The target is a DUF433 domain-containing protein from Sphingomonas, or possibly one domain of it. Its binding site combines a helical surface, carrying acidic and aromatic side chains, with neighboring loops.

Target sequence: MTAPDRTPWDGIIVTDPDVCFGKVRIAGTRMYVDHLLEFIEYGGSIDSYLADYSHITRAQLQAALGFTRDLVAAKRNKLKGELRHG

The starting binder was a nanobody: QVQLQESGGGLVQAGGSLRLSCAASRSISMFSGLNWYRQPPGMQRELVATITFGGRTYYADSVKGRFTISRDRARNTVYLQMNSLKPEDTGVYYCNAEEPSPSYSPDSLYWGQGTQVTVSS

Predicted complex (target, then binder):
Amino acid sequence: MTAPDRTPWDGIIVTDPDVCFGKVRIAGTRMYVDHLLEFIEYGGSIDSYLADYSHITRAQLQAALGFTRDLVAAKRNKLKGELRHG
Amino acid sequence: QVQLQESGGGLVQAGGSLRLSCAASRSISMFSGLNWYRQPPGMQRELVATITFGGRTYYADSVKGRFTISRDRARNTVYLQMNSLKPEDTGVYYCNAEEPSPSYSPDSLYWGQGTQVTVSS
């Protein structure tokens, strides 16, 4: 049996278009995906993020990373399409 | 527990400038976002500017090119430089800080009491 076709972030990642300029967050929380990414960009780690924000779960962070991975995959597909038409 | 204190508001002529400050009682490095909102007379509060943890800035279209949000981590202070002010910029300006939270509730949002900005024609 194969796994469901859904991604791990389905129903977990939301946006509020008229709040915070449409930032993307974990549903039901005030954890923004861009904050996690910037935290790591400037020297943080998943473990240090969880230590600093101990009420955030590892599953929620994994969902944020899965969402980001899917955005990268979508951008790669767009770039491949543009090069083929180029 | 976080306390935010705005200052720098006042009366200014159209075309003038003001710099708003917001002092925080905790290190601003712990917030996922720092924002300025404003509430014009008789209207809903609206987001004006944001600065992210990593220092990226975003602005409402009505203030782009005129307002600049910045921060000073050593002083635990957020600023809003407002240039080329218009009567439409009149309102109470609020500093706001966001902390990551397992719930989407106002308990992880911290608000100052506001500072009045009045721009006369």

Residues are numbered sequentially along each chain, rather than by an antibody scheme, and mutations always refer to the binder. All structures and outcomes here were computed, and none was confirmed by experiment.

## Trial 1: Y58V/P100A

In CDR2, Y58 rested against target F21, while P100 in CDR3 met target Y53. With Y58V/P100A, predicted affinity fell. The variant could not be placed reliably on the target. Both replacements are smaller and may have given up contact with aromatic rings.

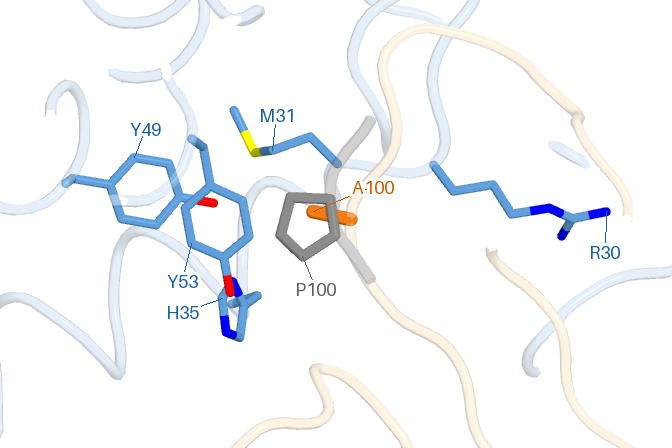
P100A near target R30, H35 and Y53, with the old side chain gray, the new one orange and target residues blue. Throughout, dashed lines are the polar contacts of just the one model drawn; the text goes by what most predictions agree on, which may be fewer bonds.

## Trial 2: P100E

This time the proline against target Y53 changed alone. P100E was predicted to be unfavorable for binding, and no dependable pose emerged. Glutamate brings charge and flexibility where a rigid, nonpolar ring probably fitted better.

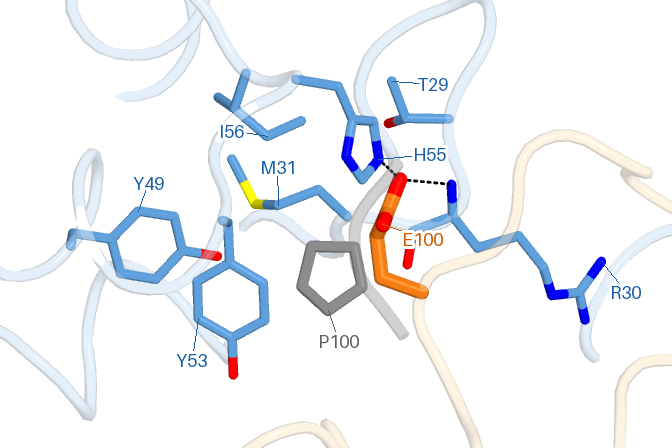
P100E with target R30, Y53 and H55.

## Trial 3: T50L/P102Q

T50 in CDR2 touched target F21, and P102 in CDR3 lay against target H55. The T50L/P102Q variant's affinity was estimated to be far higher than the starting design's, making it the current lead.

L50 reached target C20 and K23 as well as F21, and Q102 added a hydrogen bond to the target H55 backbone. Binder A60 and P100 picked up target F21 and H35, respectively, though binder Y104 lost its hydrogen bond to target D16. Fuller hydrophobic packing and the new polar contact could each have helped.

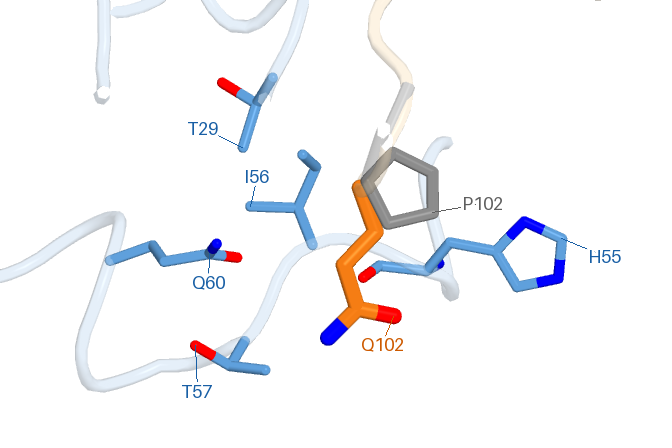
P102Q with target H55, I56 and Q60.

## Trial 4: G55P/P100L

G55 in CDR2 only grazed target E38, whereas P100 now nestled among target H35, Y53 and I56. G55P/P100L sent predicted affinity sharply down and left the pose uncertain. Adding one proline and removing another may have distorted either loop.

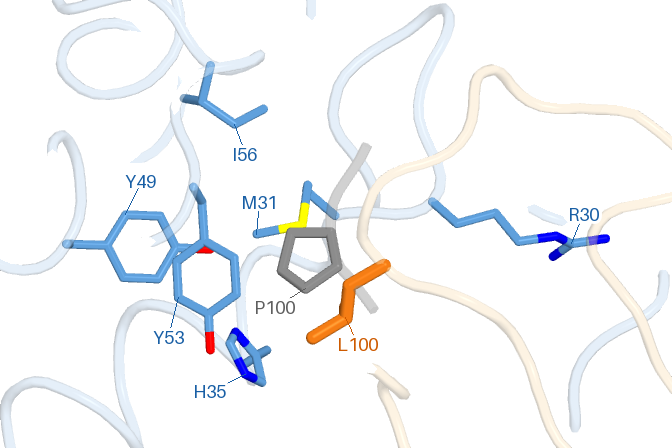
P100L with target H35, Y53 and I56.

## Trial 5: P100W/Q102T

These mutations replaced the same proline and the glutamine bonded to the target H55 backbone. P100W/Q102T was computed to be strongly unfavorable, with no trustworthy placement. Tryptophan may have been too bulky, or threonine too short to keep the bond.

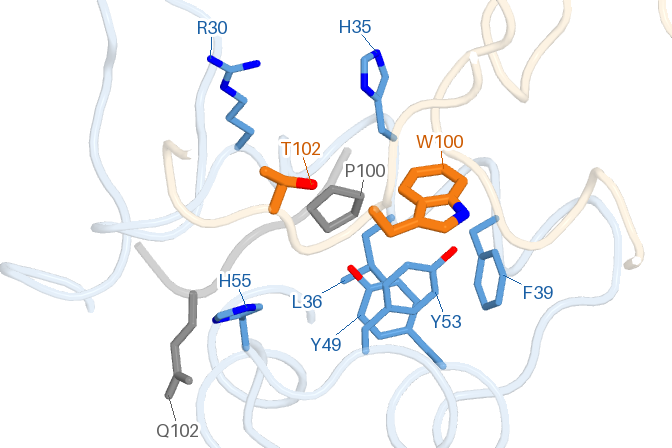
P100W/Q102T with target H35, F39, Y53 and H55.

## Trial 6: L50A/P100M

L50 covered target C20, F21 and K23, and P100 sat by target H35, Y53 and I56. Estimated affinity for L50A/P100M was far below the current lead's, and the binder found no clear pose. Alanine removes most of leucine's surface, while methionine lacks proline's rigidity, so either could have been responsible.

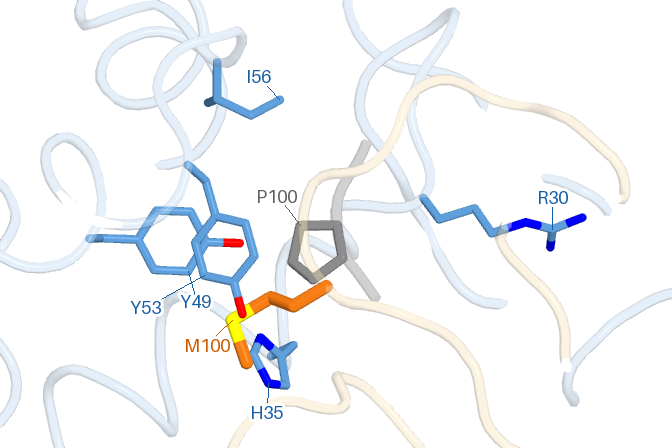
P100M with target H35, Y53 and I56.

## Trial 7: F53K/E98W

Binder F53 in CDR2 lay across target H35, E38 and F39. E98 in CDR3 formed a salt bridge with target R30 and a hydrogen bond with target Y32. After F53K/E98W, predicted affinity dropped steeply and the complex was poorly defined. Losing the aromatic packing or the charge pair could explain it.

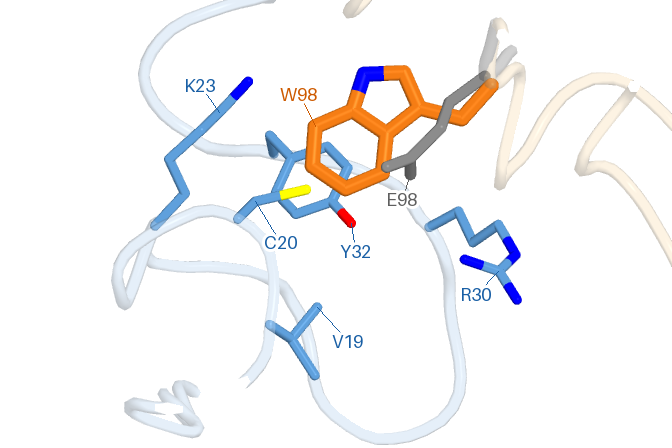
E98W, overlaid on the earlier design's pose, with target C20, R30 and Y32.

## Trial 8: G55W

G55 had only a glancing contact with target E38. G55W was modelled as unfavorable for binding. The tryptophan merely brushed target Y42, and binder A60 lost target F21. The large ring gained little and may have shifted the binder.

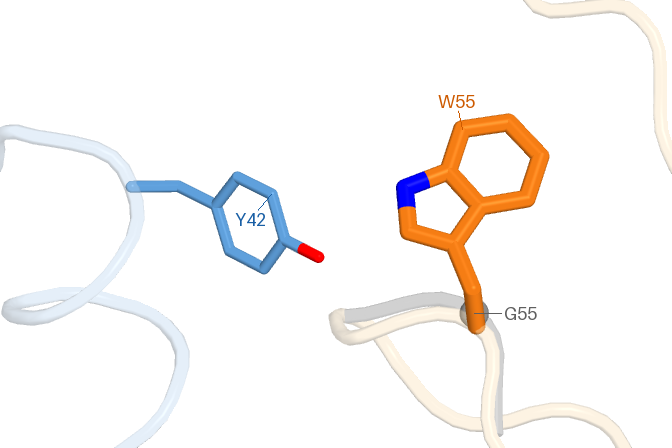
G55W with target Y42.

## Trial 9: G54T/Y104M

The backbone of G54 in CDR2 hydrogen-bonded to target E38. Y104 in CDR3 lay along target R25, G28, T29 and R30, with a backbone bond to G28. The G54T/Y104M variant's estimated affinity was much lower than the current lead's, and its position was unresolved. Branched threonine may have strained CDR2, or methionine may have replaced the flat ring poorly.

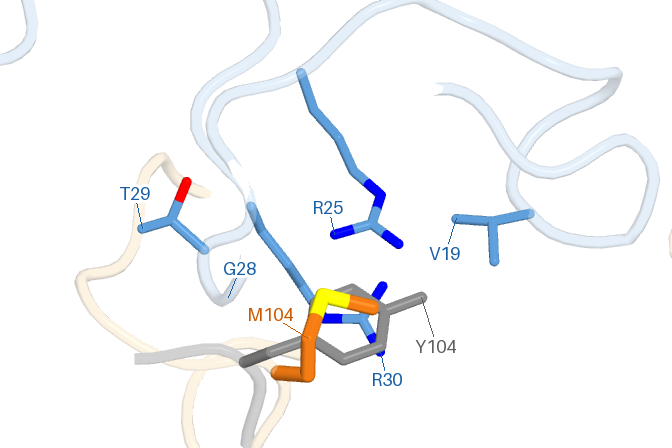
Y104M with target R25, G28, T29 and R30.

## Trial 10: F53Y/E99Y

Binder F53 met target H35, E38 and F39, while E99 in CDR3 scarcely reached target R30. With F53Y/E99Y, predicted affinity rose, and this became the current lead.

Binder Y53 kept the phenylalanine's contacts, and Y99 settled against target Y53, although binder E98 lost its hydrogen bond to target Y32. The added aromatic contact is a plausible cause, but neither mutation was tested alone.

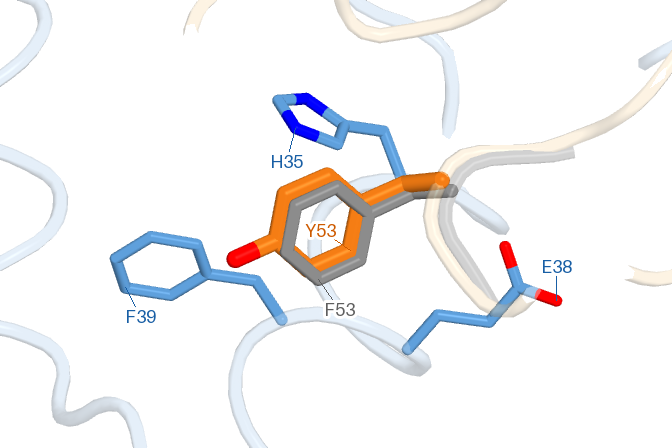
F53Y with target H35, E38 and F39.

## Trial 11: S103F/S105F

In CDR3, S103 skimmed target G28, T29 and R30, and the S105 backbone bonded to target R30. S103F/S105F was predicted to be roughly neutral for binding and was not kept.

F105 met target H55, while F103 took over contacts with target R25 and G28 from binder Y104. Despite new hydrogen bonds from binder E98 and Y99, the loop seemed largely to have traded one arrangement for another.

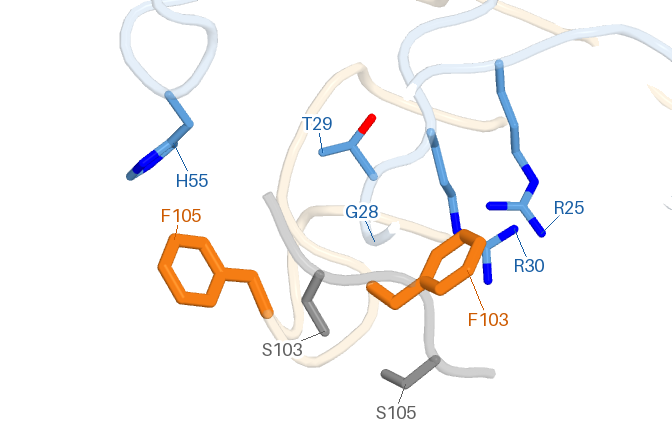
S103F/S105F with target R25, G28, R30 and H55.

## Trial 12: S29R/G54L

S29 in CDR1 was marginally in contact with target Y53, and the G54 backbone held target E38. Estimated affinity for S29R/G54L fell far short of the current lead's.

R29 remained peripheral, while L54 kept the backbone bond and added packing with target E38, E41 and Y42. Binder E98 regained its bond to target Y32, but P100 lost target H35 and Q102 lost a bond to target Q60. These mixed changes do not readily explain so large a drop.

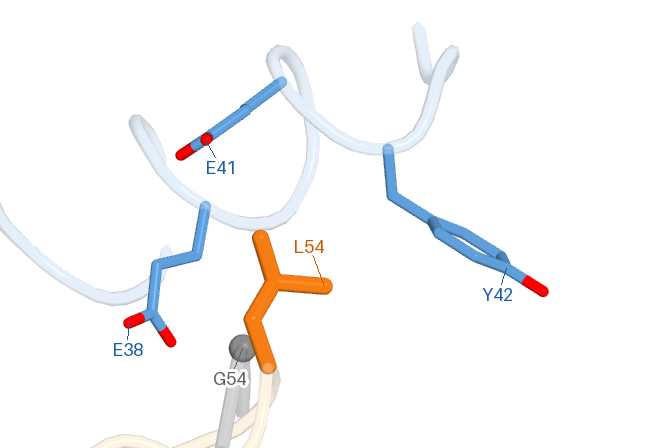
G54L with target E38, E41 and Y42.

## Trial 13: G54S/Q102S

G54 bonded to target E38, and Q102 to target Q60 and the H55 backbone. G54S/Q102S lowered predicted affinity greatly, leaving no convincing pose. Serine may have been too short at 102. Position 54 may also need glycine's backbone freedom, though every replacement there came with another mutation.

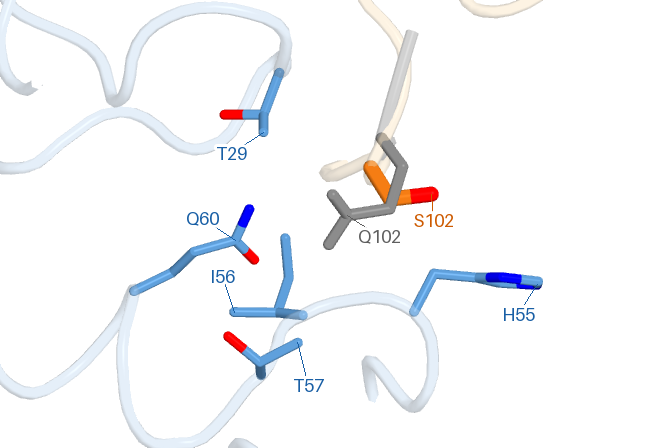
Q102S with target H55, I56 and Q60.

## Trial 14: Y53H/E98Y

Binder Y53 covered target H35, E38 and F39, while E98 touched target C20 and paired with target R30. Y53H/E98Y was computed to be highly unfavorable, and the binder's placement was unreliable. As in trial 7, the variant gave up both a six-membered aromatic ring and a salt bridge, so their contributions could not be separated.

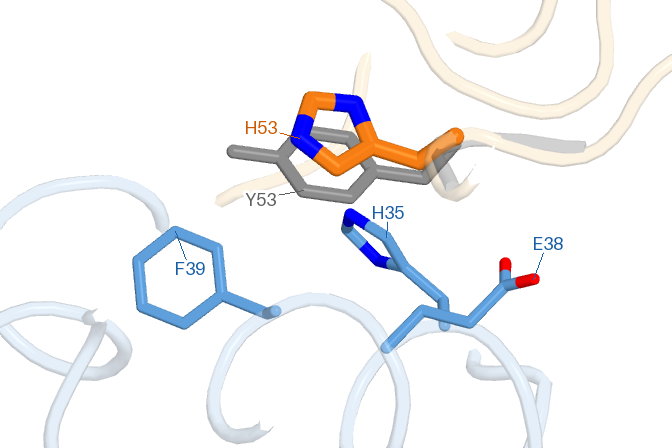
Y53H, overlaid on the earlier design's pose, with target H35, E38 and F39.

## Trial 15: S32T/S108G

S32 in CDR1 sat against target H35, and S108 in CDR3 hydrogen-bonded to target R30. The S32T/S108G variant's affinity was estimated to be lower than the current lead's.

T32 still met target H35, but binder P100 no longer did, and G108 hardly reached target R30. The extra methyl may have displaced the proline, or the missing hydroxyl may have mattered.

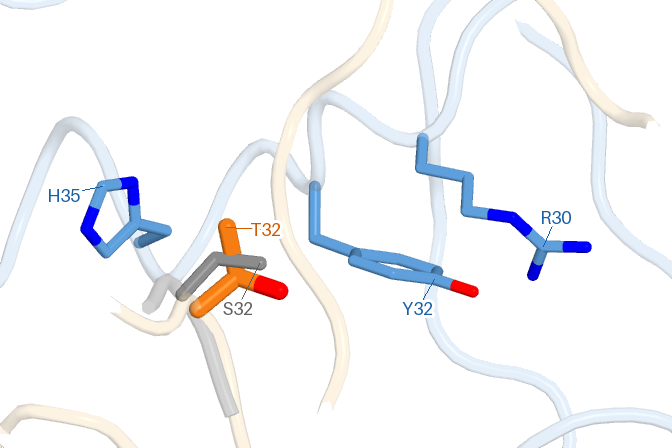
S32T with target R30, Y32 and H35.

## Trial 16: G33V

G33 in CDR1 made no consistent contact with the target. With G33V, predicted affinity rose, and the variant became the current lead.

Valine fitted against target C20 and Y32, probably filling an empty space. Binder P100 reached target M31, E98 regained its bond to target Y32, and Y99 bonded to the target D52 backbone. These gains apparently outweighed the hydrogen bonds lost from binder Q102 to target Q60, and from binder S105 and S108 to target R30.

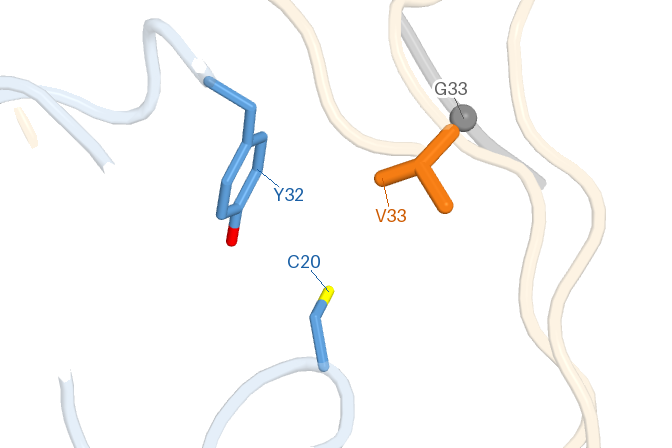
G33V with target C20 and Y32.

## Trial 17: F31L

F31 in CDR1 had only a faint contact with target H35. F31L was predicted to be unfavorable for binding. Leucine stayed equally peripheral, and binder M30 gained target D52, so the contacts do not explain the loss. The ring may have supported the loop itself.

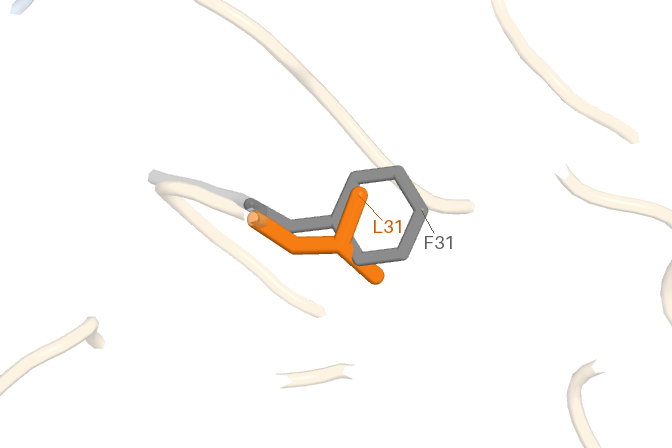
F31L, with no target residue close enough to be drawn.

## Trial 18: T52H/G55R

In CDR2, T52 hydrogen-bonded to target E38, which G55 just skirted. Estimated affinity for T52H/G55R was far lower than the current lead's, with no credible pose. Arginine might seem suited to a nearby glutamate, but the larger side chains may have disrupted the loop around it.

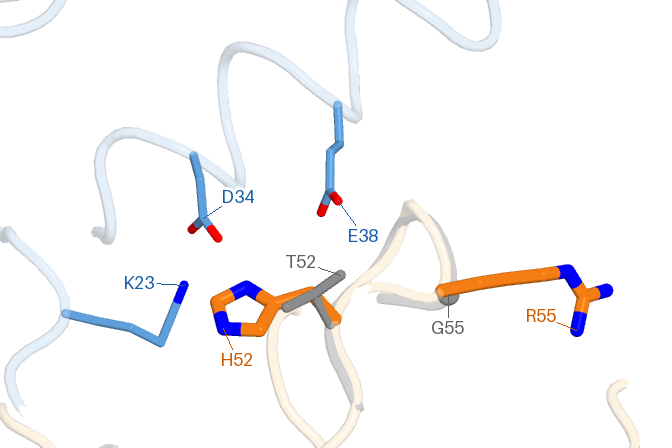
T52H/G55R, overlaid on the earlier design's pose, with target K23, D34 and E38.

## What this target wants

The best design came from trial 16 and carried G33V/T50L/F53Y/E99Y/P102Q. Its predicted binding was far better than the starting design's, with moderate confidence in the modelled interface.

Final sequence: QVQLQESGGGLVQAGGSLRLSCAASRSISMFSVLNWYRQPPGMQRELVALITYGGRTYYADSVKGRFTISRDRARNTVYLQMNSLKPEDTGVYYCNAEYPSQSYSPDSLYWGQGTQVTVSS

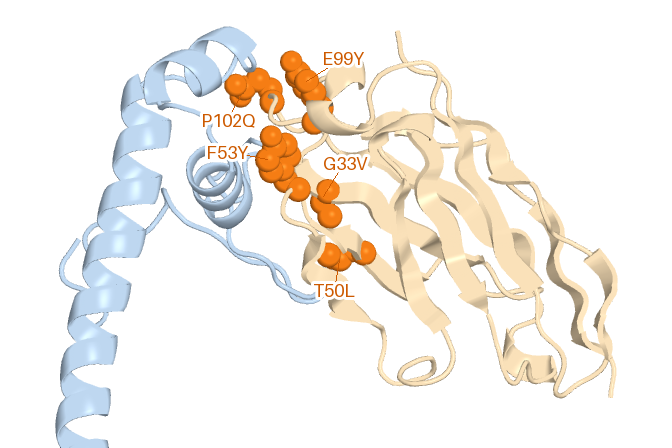
The final complex, with the target pale blue, the binder pale orange and side chains that differ from the start as orange spheres.

The predictions favor hydrophobic coverage of target C20, F21 and Y32, shared among binder V33, L47, L50, Y58 and A60. Of the retained mutations, only G33V was shown to help on its own.

Around target E38, they favor keeping binder T52 for its hydrogen bond, R56 for its salt bridge, phenylalanine or tyrosine at 53, and glycines at 54 and 55.

In CDR3, they favor an acid at 98 facing target R30, an aromatic at 99 against target Y53, proline at 100 among target M31, H35, Y53 and I56, and glutamine at 102 reaching the target H55 backbone.

The predictions argue against replacing binder P100, G54, G55 or E98: every variant that did so fared worse, though most carried a second mutation. They also caution against assuming that a peripheral residue such as binder F31 is free to change, or that extra bulk will improve the fit.